Changing a minibinder against a Bacillus rRNA methyltransferase

The target was an rRNA (guanine-N1)-methyltransferase from Bacillus.

Target sequence: AAKQEREAIWCVADLAAAPFRNRSFDAILNILSPSNYAEFERLLSDDGIVLKVIPRSGHLKELRRFLYDGSDKQAYTSEDTAERFASHFDLIDRTEIAYSKRLDRIQLPPLIKMTPLSWRAQKERINAFLKKESAVMTVHLDILAGRKKTK

Starting binder: QAARFIFDLYLESLMLQLKELKEKYGIDPDDQDAVKDYSKKINKDFDDPYFNPFYNPFNFFILIKKKKKKKKQ

Structure prediction before any mutation:
């Protein structure tokens, strides 16, 4: 008899563009991006797990310092996000990730251009950053693991 | 150790989205108002909205499905 092996189907999808059937997936990995929890609940099988990755206070601290040179006085926190996640899913695990990673000339432009972090920065600072061959970044994240709530 | 690929996947998602903004949607990635306006449009009903400063503000998620078992008599 053939043994069924676990296989991941990796899909980067725009929710507005791609209809998916109910209960079709065993896991959803949502990484540093917006969430529609009702849609995640619809798409997950009954025993399915959502993994949501959220930033911690040290995330990308080097880029923040470079762009704002100490003038950014707002403290960052993800506790509201974690609280909202736990209101929709049973939180079964929360794992901290902390390390440094060197990003290269290919990785740096999308990071700075596509995230809201740069939206208040001076163009001169952005352009200066984009001239770098590489930059070391602190990766500081939490992984929230959740299951569908029982009724 | 194994969790380090998560940030790599995120970086790949940003590269893909930047390419799609230009080629598919005709949005200049350097026009921050256009990027912001488009992200608001696609995220208006989201529980965890785009305005987190570290987010890819466009819909990014990975859907995982176990391979189905085939039975034959």
């Amino acid at each position: 008899a053939a043994k069924q092996e676990r296989e991941a189907i990796w899909c980067v999808a725009d929710l507005a563009a791609a209809p998916f059937r109910n209960r079709s997936f065993d896991a959803i990995l949502n990484i540093l991006s917006p969430s529609n929890y009702a849609e995640f609940e619809r798409l997950l099988s009954d025993d399915g797990i959502v993994l949501k990755v959220i930033p911690r206070s040290g995330h990308l601290k080097e880029l923040r310092r470079f762009l704002y040179d100490g003038s950014d006085k707002q403290a960052y926190t993800s506790e509201d996000t974690a609280e909202r996640f736990a209101s929709h899913f049973d939180l079964i695990d929360r794992t901290e990730i902390a390390y440094s990673k060197r990003l290269d000339r290919i990785q740096l432009p999308p990071l700075i251009k596509m995230t809201p972090l740069s939206w208040r920065a001076q163009k001169e600072r952005i352009n200066a950053f984009l001239k770098k061959e590489s930059a070391v970044m602190t990766v500081h994240l939490d992984i929230l693991a959740g299951r569908k709530k029982t009724k | 150790q194994a969790a380090r690929f998560i940030f790599d996947l995120y970086l790949e998602s940003l590269m893909l989205q930047l390419k799609e903004l230009k080629e598919k949607y005709g949005i200049d990635p350097d026009d921050q108002d256009a990027v912001k306006d488009y992200s608001k449009k696609i995220n208006k009903d989201f529980d965890d909205p785009y305005f987190n400063p570290f987010y890819n503000p466009f819909n990014f998620f990975i859907l995982i499905k176990k391979k189905k078992k085939k039975k034959k008599q």

All structures and binding outcomes described here were computed, and none was measured in an assay.

The first trial made the changes F7L, L9Y, P57M and I64L. The binder's Phe7 had touched the target's His59, Lys101 and Val139, Leu9 had met target Ile31, and Ile64 target Trp10 and Ala27, while Pro57 made little contact. The mutant's predicted binding was diminished, so the starting design stayed. Met57 gained a backbone hydrogen bond to target Met114, but Leu7 lost target His59 and Leu64 traded target Trp10 for Ala8. Those losses may have outweighed the gain.

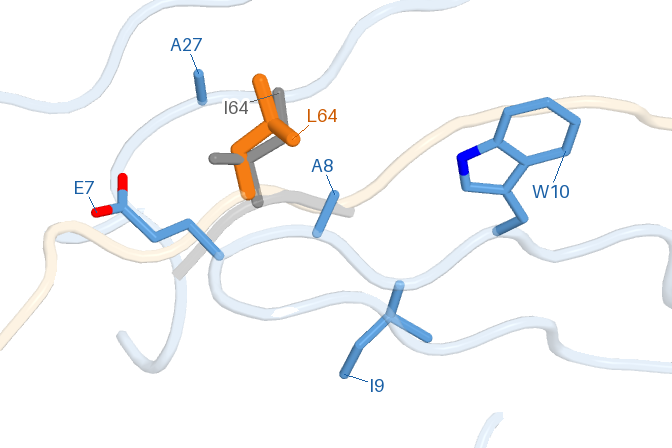
I64L near target Ala8, Trp10 and Ala27, with the old side chain gray, the new one orange and target residues blue. Dashes in these pictures mark polar contacts in a single prediction; only those that persist from model to model count as bonds in the text.

Next came Q32P, D47N and K69G. The binder's Gln32 had rested on target Trp119, Asp47 had hydrogen-bonded with target Ser35, Tyr37 and Arg84, and Lys69 had no steady partner. What these changes did to predicted binding was leave it about as it was, and they were set aside. None of the new residues held a lasting contact, suggesting that the old ones were dispensable.

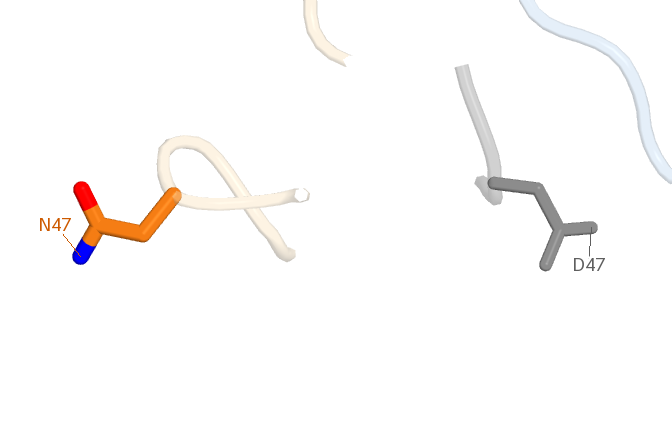
D47N, with the old binder laid onto the new pose and no target residue close enough to draw.

The third trial combined F7M, L18I and D47N. Besides revisiting binder Phe7 and Asp47, it replaced Leu18, which lay against target Pro110, Lys113 and Met114. In the best design so far, the set seemed inconsequential for modelled binding and was not kept. Ile18 retained those neighbors, and Met7 reached target His59, Val139 and Leu141, so methionine appeared to be a workable hydrophobic substitute for the ring.

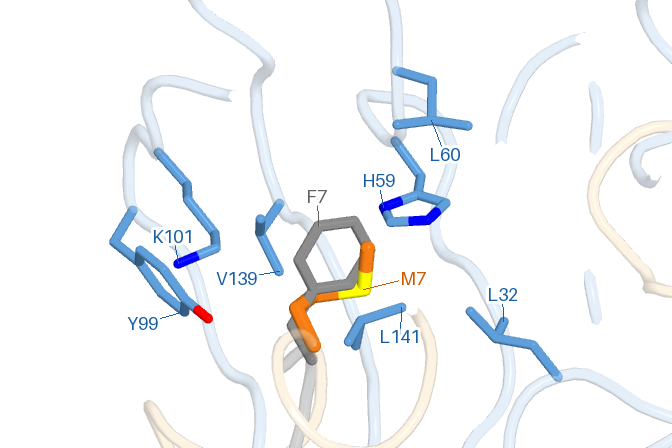
F7M among target His59, Lys101, Val139 and Leu141.

R4E, L18F and F46E followed. The binder's Arg4 had contacted target Tyr99, Leu18 the helix around target Lys113, and Phe46 target Pro34, Ser35 and Asn36. Computed binding under these changes was preserved, and the starting design remained. Glu4 still touched target Tyr99, Phe18 added target Pro109, and Glu46 hydrogen-bonded to the backbone of target Asn36, perhaps compensating for the missing ring.

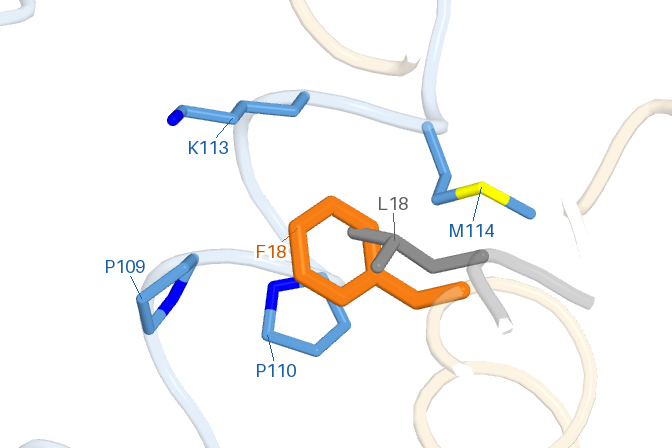
L18F beside target Pro109, Pro110, Lys113 and Met114.

The fifth trial joined F7L with M15E, P53Y and Y55E. The binder's Met15 had touched target Ile106 and Pro110, Pro53 target Tyr76 and Leu117, and Tyr55 target Leu32 through Pro34. The changes likely made a looser binder, by prediction, and were dropped. Leu7 kept only target Val139, while Tyr53 gained a hydrogen bond to target Arg120. Both glutamates sat beside nonpolar residues, where shedding water from a charge was probably costly.

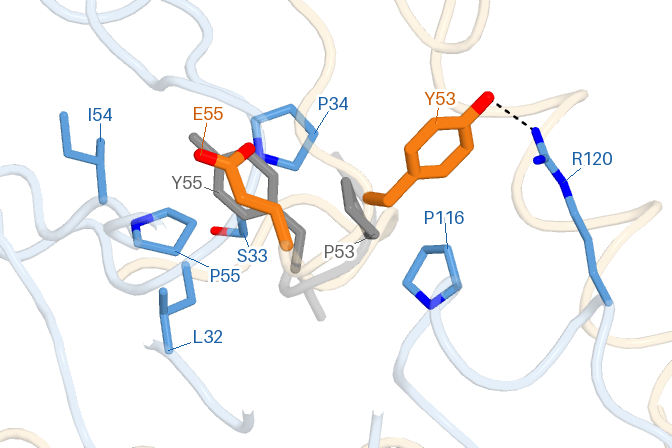
Y55E and P53Y with target Leu32, Ser33, Pro55 and Arg120.

Q32D, Y50V and K65Y came next. The binder's Gln32 and Tyr50 had both leaned on target Trp119, and Lys65 on target Phe25. This mutant's predicted binding was preserved, and it was not adopted. Tyr65 stayed against target Phe25, while Asp32 and Val50 had no steady partners, implying that the old contacts with the tryptophan mattered little.

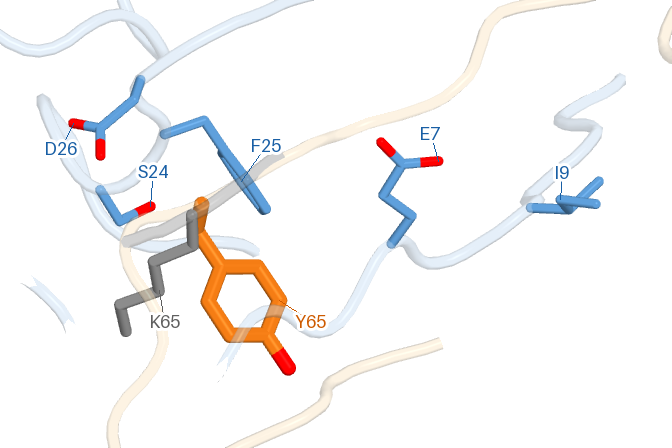
K65Y near target Ser24, Phe25 and Asp26.

The seventh trial introduced L11F, L14Y, F60I and L63R. The binder's Leu11 had met target Leu103 and Gln107, and Leu14 target Pro110, Leu111 and Thr115. In the binder's strand, Phe60 had touched target Val12 and Ile31, and Leu63 target Cys11, Phe20, Phe25 and Ile28. The predicted effect was to weaken binding greatly, and the set was rejected. The variant could not be placed reliably, so its contacts were unknown. Arginine in a hydrophobic pocket and crowding by larger rings were both plausible causes.

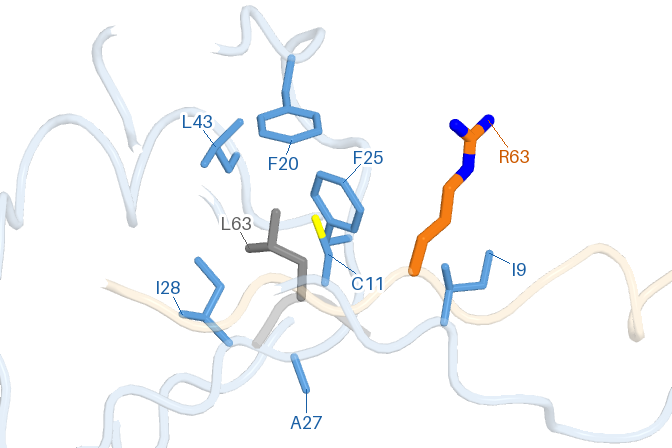
L63R laid onto the earlier design's pose, among target Cys11, Phe20, Phe25 and Ile28.

D48L, N52W and Y55N altered the binder's long loop. Asp48 had formed a salt bridge with target Lys52, Asn52 had hydrogen-bonded to target Tyr76, and Tyr55 had lain along target Leu32 through Pro34. The changes seemed inconsequential for predicted binding and were left behind. Leu48 and Asn55 largely disengaged, but Trp52 found target Pro116 and Trp119, which may have balanced the losses.

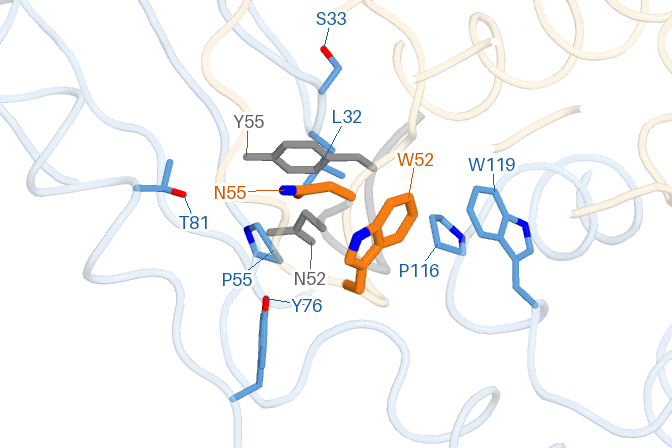
Y55N and N52W with target Leu32, Tyr76, Pro116 and Trp119.

The ninth trial made R4Q, L18K and I62M. Alongside binder Arg4 and Leu18, it changed Ile62, a neighbor of target Trp10 and Leu29. Modelled binding was preserved, leaving the starting design in place. Met62 kept both neighbors and the backbone hydrogen bond to target Leu29, while Lys18 touched only target Met114. Binder position 18 appeared to accept quite varied chemistry.

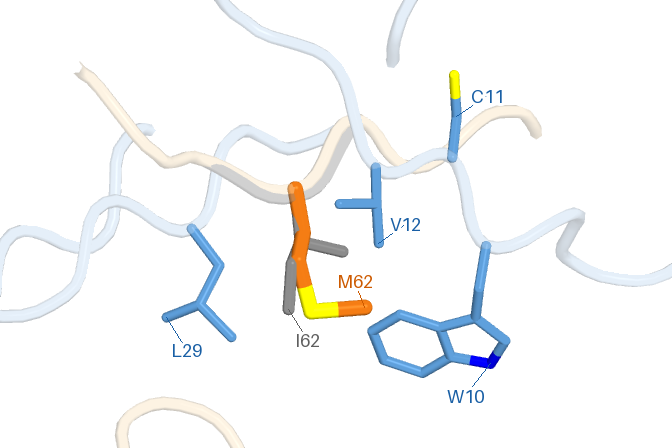
I62M beside target Trp10, Cys11, Val12 and Leu29.

Then came F7R, L11E, L14F and Q32E. The binder's Phe7, Leu11 and Leu14 had covered a surface including target Val139, Leu103 and Leu111, and Gln32 had met target Trp119. The set was predicted to make a far looser binder and was discarded. No dependable pose emerged, though putting charges on this hydrophobic helix face, or extra bulk at binder position 14, could have disrupted it.

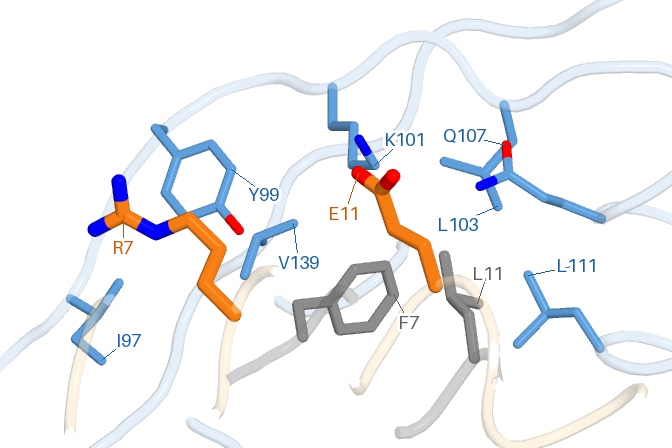
F7R and L11E laid onto the earlier design's pose, near target Lys101, Leu103, Leu111 and Val139.

The eleventh trial combined E12K, N59P and F61A. The binder's Glu12 had no steady partner, Asn59 had grazed target Ala13 and Asp14, and Phe61 had rested on target Ala13 and Leu15. The mutant's predicted binding was enhanced, and it became the best design so far. The new residues made only faint contacts at most, which did not explain the gain. Proline may have stiffened the loop, or alanine may have let the strand settle more easily.

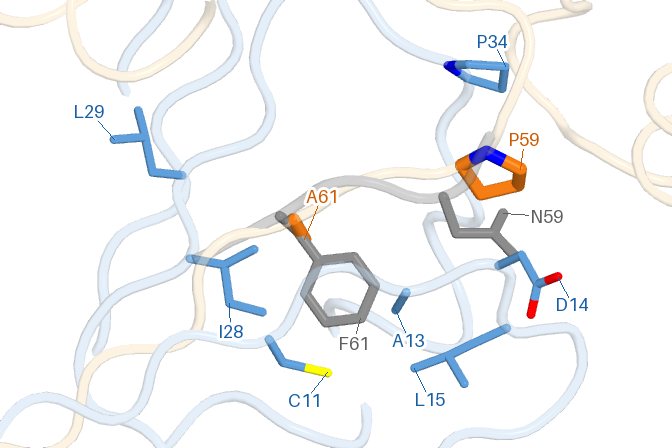
F61A and N59P with target Ala13, Asp14, Leu15 and Pro34.

That design then received E20D, F51S, A61L and K66I. The binder's Glu20 and Phe51 had lacked steady contacts, Ala61 had skimmed the target's strands, and Lys66 had touched target Asp26. What the changes did to computed binding was leave it much the same, so they were not retained. Leu61 reached target Leu15, Asn30 and Phe40 and formed a backbone hydrogen bond with target Cys11. There was apparently room for more than alanine, but no clear reward for filling it.

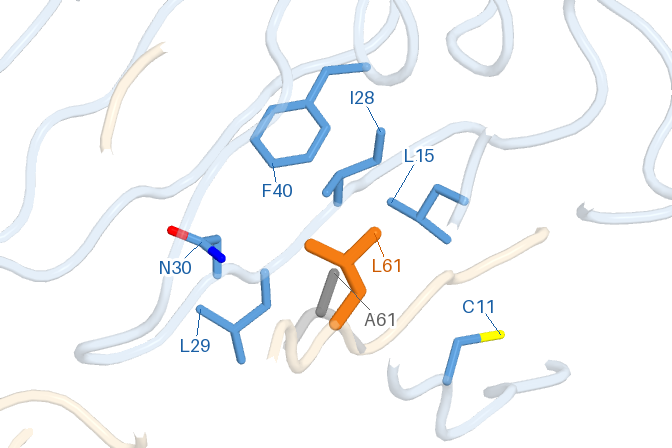
A61L among target Cys11, Leu15, Asn30 and Phe40.

The thirteenth trial made Y10I, Q17N and N52P. The binder's Tyr10 had sat against target Ile31 and Leu32, while Gln17 and Asn52 only brushed the target. Placed in the best design so far, the changes seemed strongly unfavorable to predicted binding and were dropped. Ile10 kept the same neighbors, so contacts offered little explanation. A smaller, branched side chain may have filled the site poorly, or Pro52 may have strained the binder's loop.

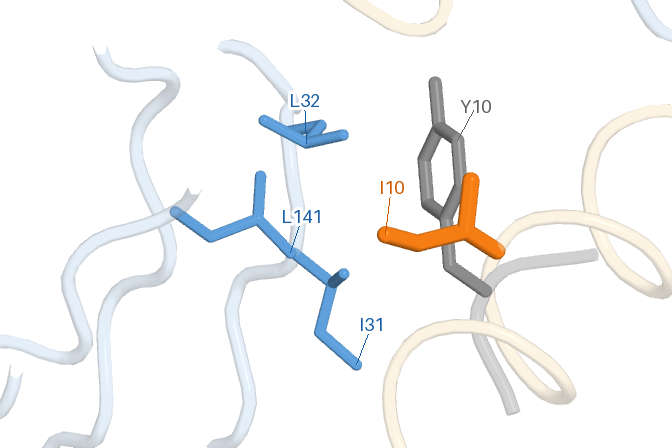
Y10I beside target Ile31, Leu32 and Leu141.

Y10M, N56W and K66Y followed. Binder Tyr10 and Lys66 had the partners just described, and Asn56 shared a backbone hydrogen bond with target Leu32. Predicted binding under these changes was impaired, and they were rejected. Met10 still met target Ile31 and Leu32, Trp56 added target Met114, and Tyr66 added target Ala8. Loss of the tyrosine ring was again a suspect, though it was not tested alone.

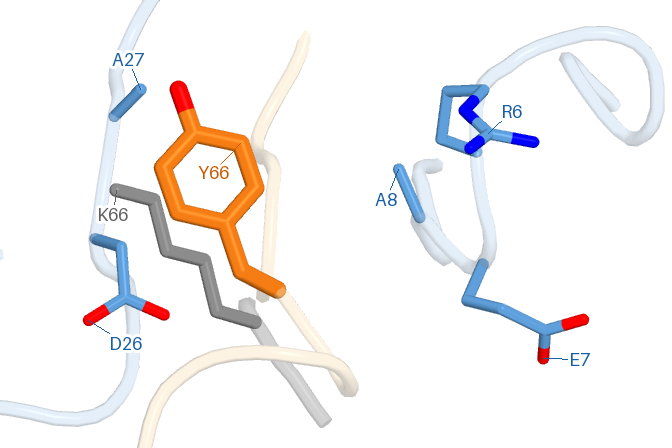
K66Y near target Arg6, Ala8 and Asp26.

The fifteenth trial introduced L9N, N52D and F58L. The binder's Leu9 had touched target Trp10, Asn52 had grazed target Pro55 and Pro116, and Phe58 had met target Met114. By prediction, the changes likely made a tighter binder, and they were carried forward. Each new residue kept its predecessor's partners, leaving the cause unclear. Elsewhere, binder Phe7 regained target Lys101 and binder Leu11 regained target Leu103, so the helix may have seated better.

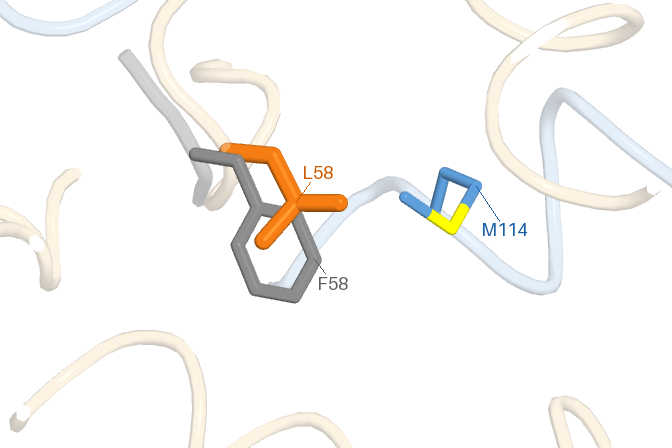
F58L beside target Met114.

Next were F7M, L14A, Q32P and N56L. The binder's Phe7 had contacted target His59, Lys101 and Val139, Leu14 target Pro110, Leu111 and Met114, Gln32 target Trp119, and Asn56 the backbone of target Leu32. The mutant's computed binding was enhanced, making it the best design so far. Met7 kept only target Val139 and Ala14 only target Pro110, while Leu56 added target Met114. Binder Tyr10 gained a hydrogen bond to target His59, suggesting that slimmer neighbors let it fit more closely, although no single change could be credited.

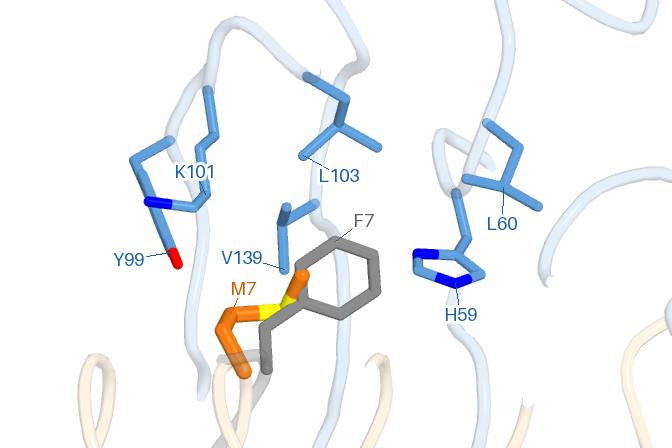
F7M with target His59, Lys101, Leu103 and Val139.

The seventeenth trial made Y10Q, L11F and Y55V. The binder's Tyr10 had by now engaged target Ile31, Leu32, His59 and Leu111, Leu11 target Leu103, Gln107 and Leu111, and Tyr55 target Leu32 through Pro34. The effect on modelled binding was to weaken it sharply, and the set was discarded. Phe11 and Val55 retained the old partners, but Gln10 kept only target Leu32 and lost the hydrogen bond. The missing ring was a likely cause, possibly compounded by crowding from binder Phe11.

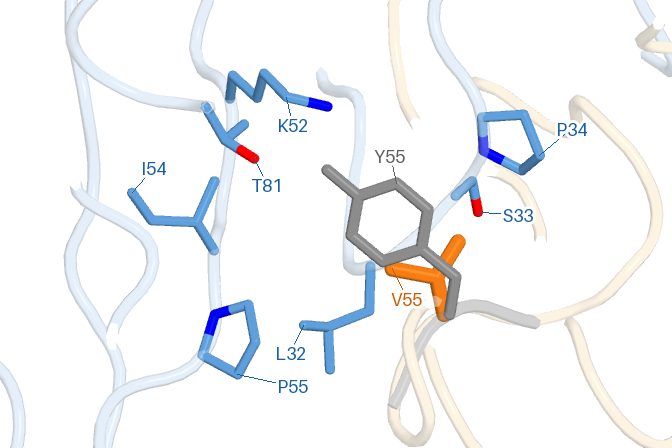
Y55V beside target Leu32, Ser33 and Pro34.

Y50P, F51D, F54Y and P59G came next. The binder's Tyr50 had no steady partner, Phe51 had touched target Trp119, Phe54 target Pro55 and His59, and Pro59 target Leu15, Ala16 and Pro34. The changes seemed inconsequential for predicted binding and were not kept. Tyr54 added target Leu60 and Tyr76 and a hydrogen bond to target Arg64, whereas Asp51 disengaged and Gly59 kept only a backbone bond to target Leu15. Gains and losses may have cancelled.

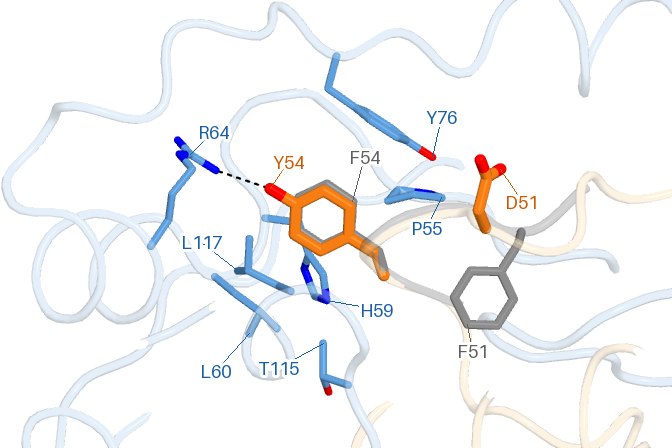
F54Y and F51D with target Pro55, His59, Arg64 and Tyr76.

The best design overall came from the sixteenth trial and was predicted to bind far better than the start. It carried F7M, L9N, E12K, L14A, Q32P, N52D, N56L, F58L, N59P and F61A.

Final binder: QAARFIMDNYLKSAMLQLKELKEKYGIDPDDPDAVKDYSKKINKDFDDPYFDPFYLPLPFAILIKKKKKKKKQ

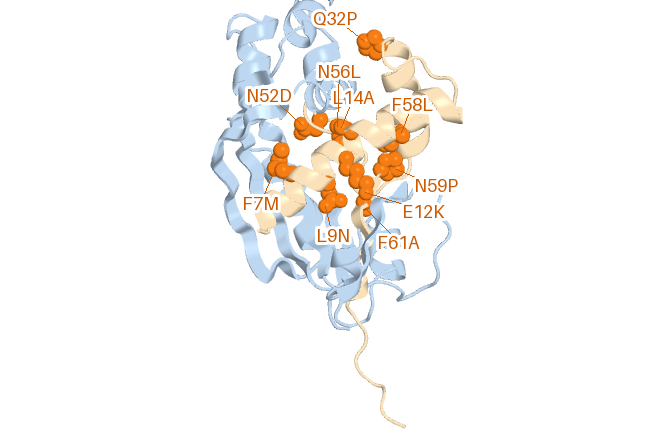
The whole final complex, with the target pale blue, the binder pale orange and side chains that differ from the start as orange spheres.

Because changes always came in groups, the lessons for single positions remained inferences. The predictions favored a hydrophobic face on the binder's first helix, centered on Tyr10, with its ring against target Ile31 and Leu32 and a hydrogen bond to target His59. Around it they favored methionine or phenylalanine at binder position 7, leucine at 11, and alanine or leucine at 14. Every set that replaced Tyr10 or Leu11, put a ring at 14, or put leucine or arginine at 7 fared worse.

They also favored a binder strand hydrogen-bonded through its backbone to the target's strands, with hydrophobic Phe60, Ile62, Leu63 and Ile64, and with alanine sufficient at 61. A charge in the pocket lined by target Phe20 and Phe25 looked like something to avoid. In the preceding binder loop, the favored design had Leu56 against target Met114, followed by Leu58 and Pro59. Binder positions 4, 18, 46 to 48, 50 and 51 were more forgiving, and extra contacts alone were no guarantee of tighter predicted binding.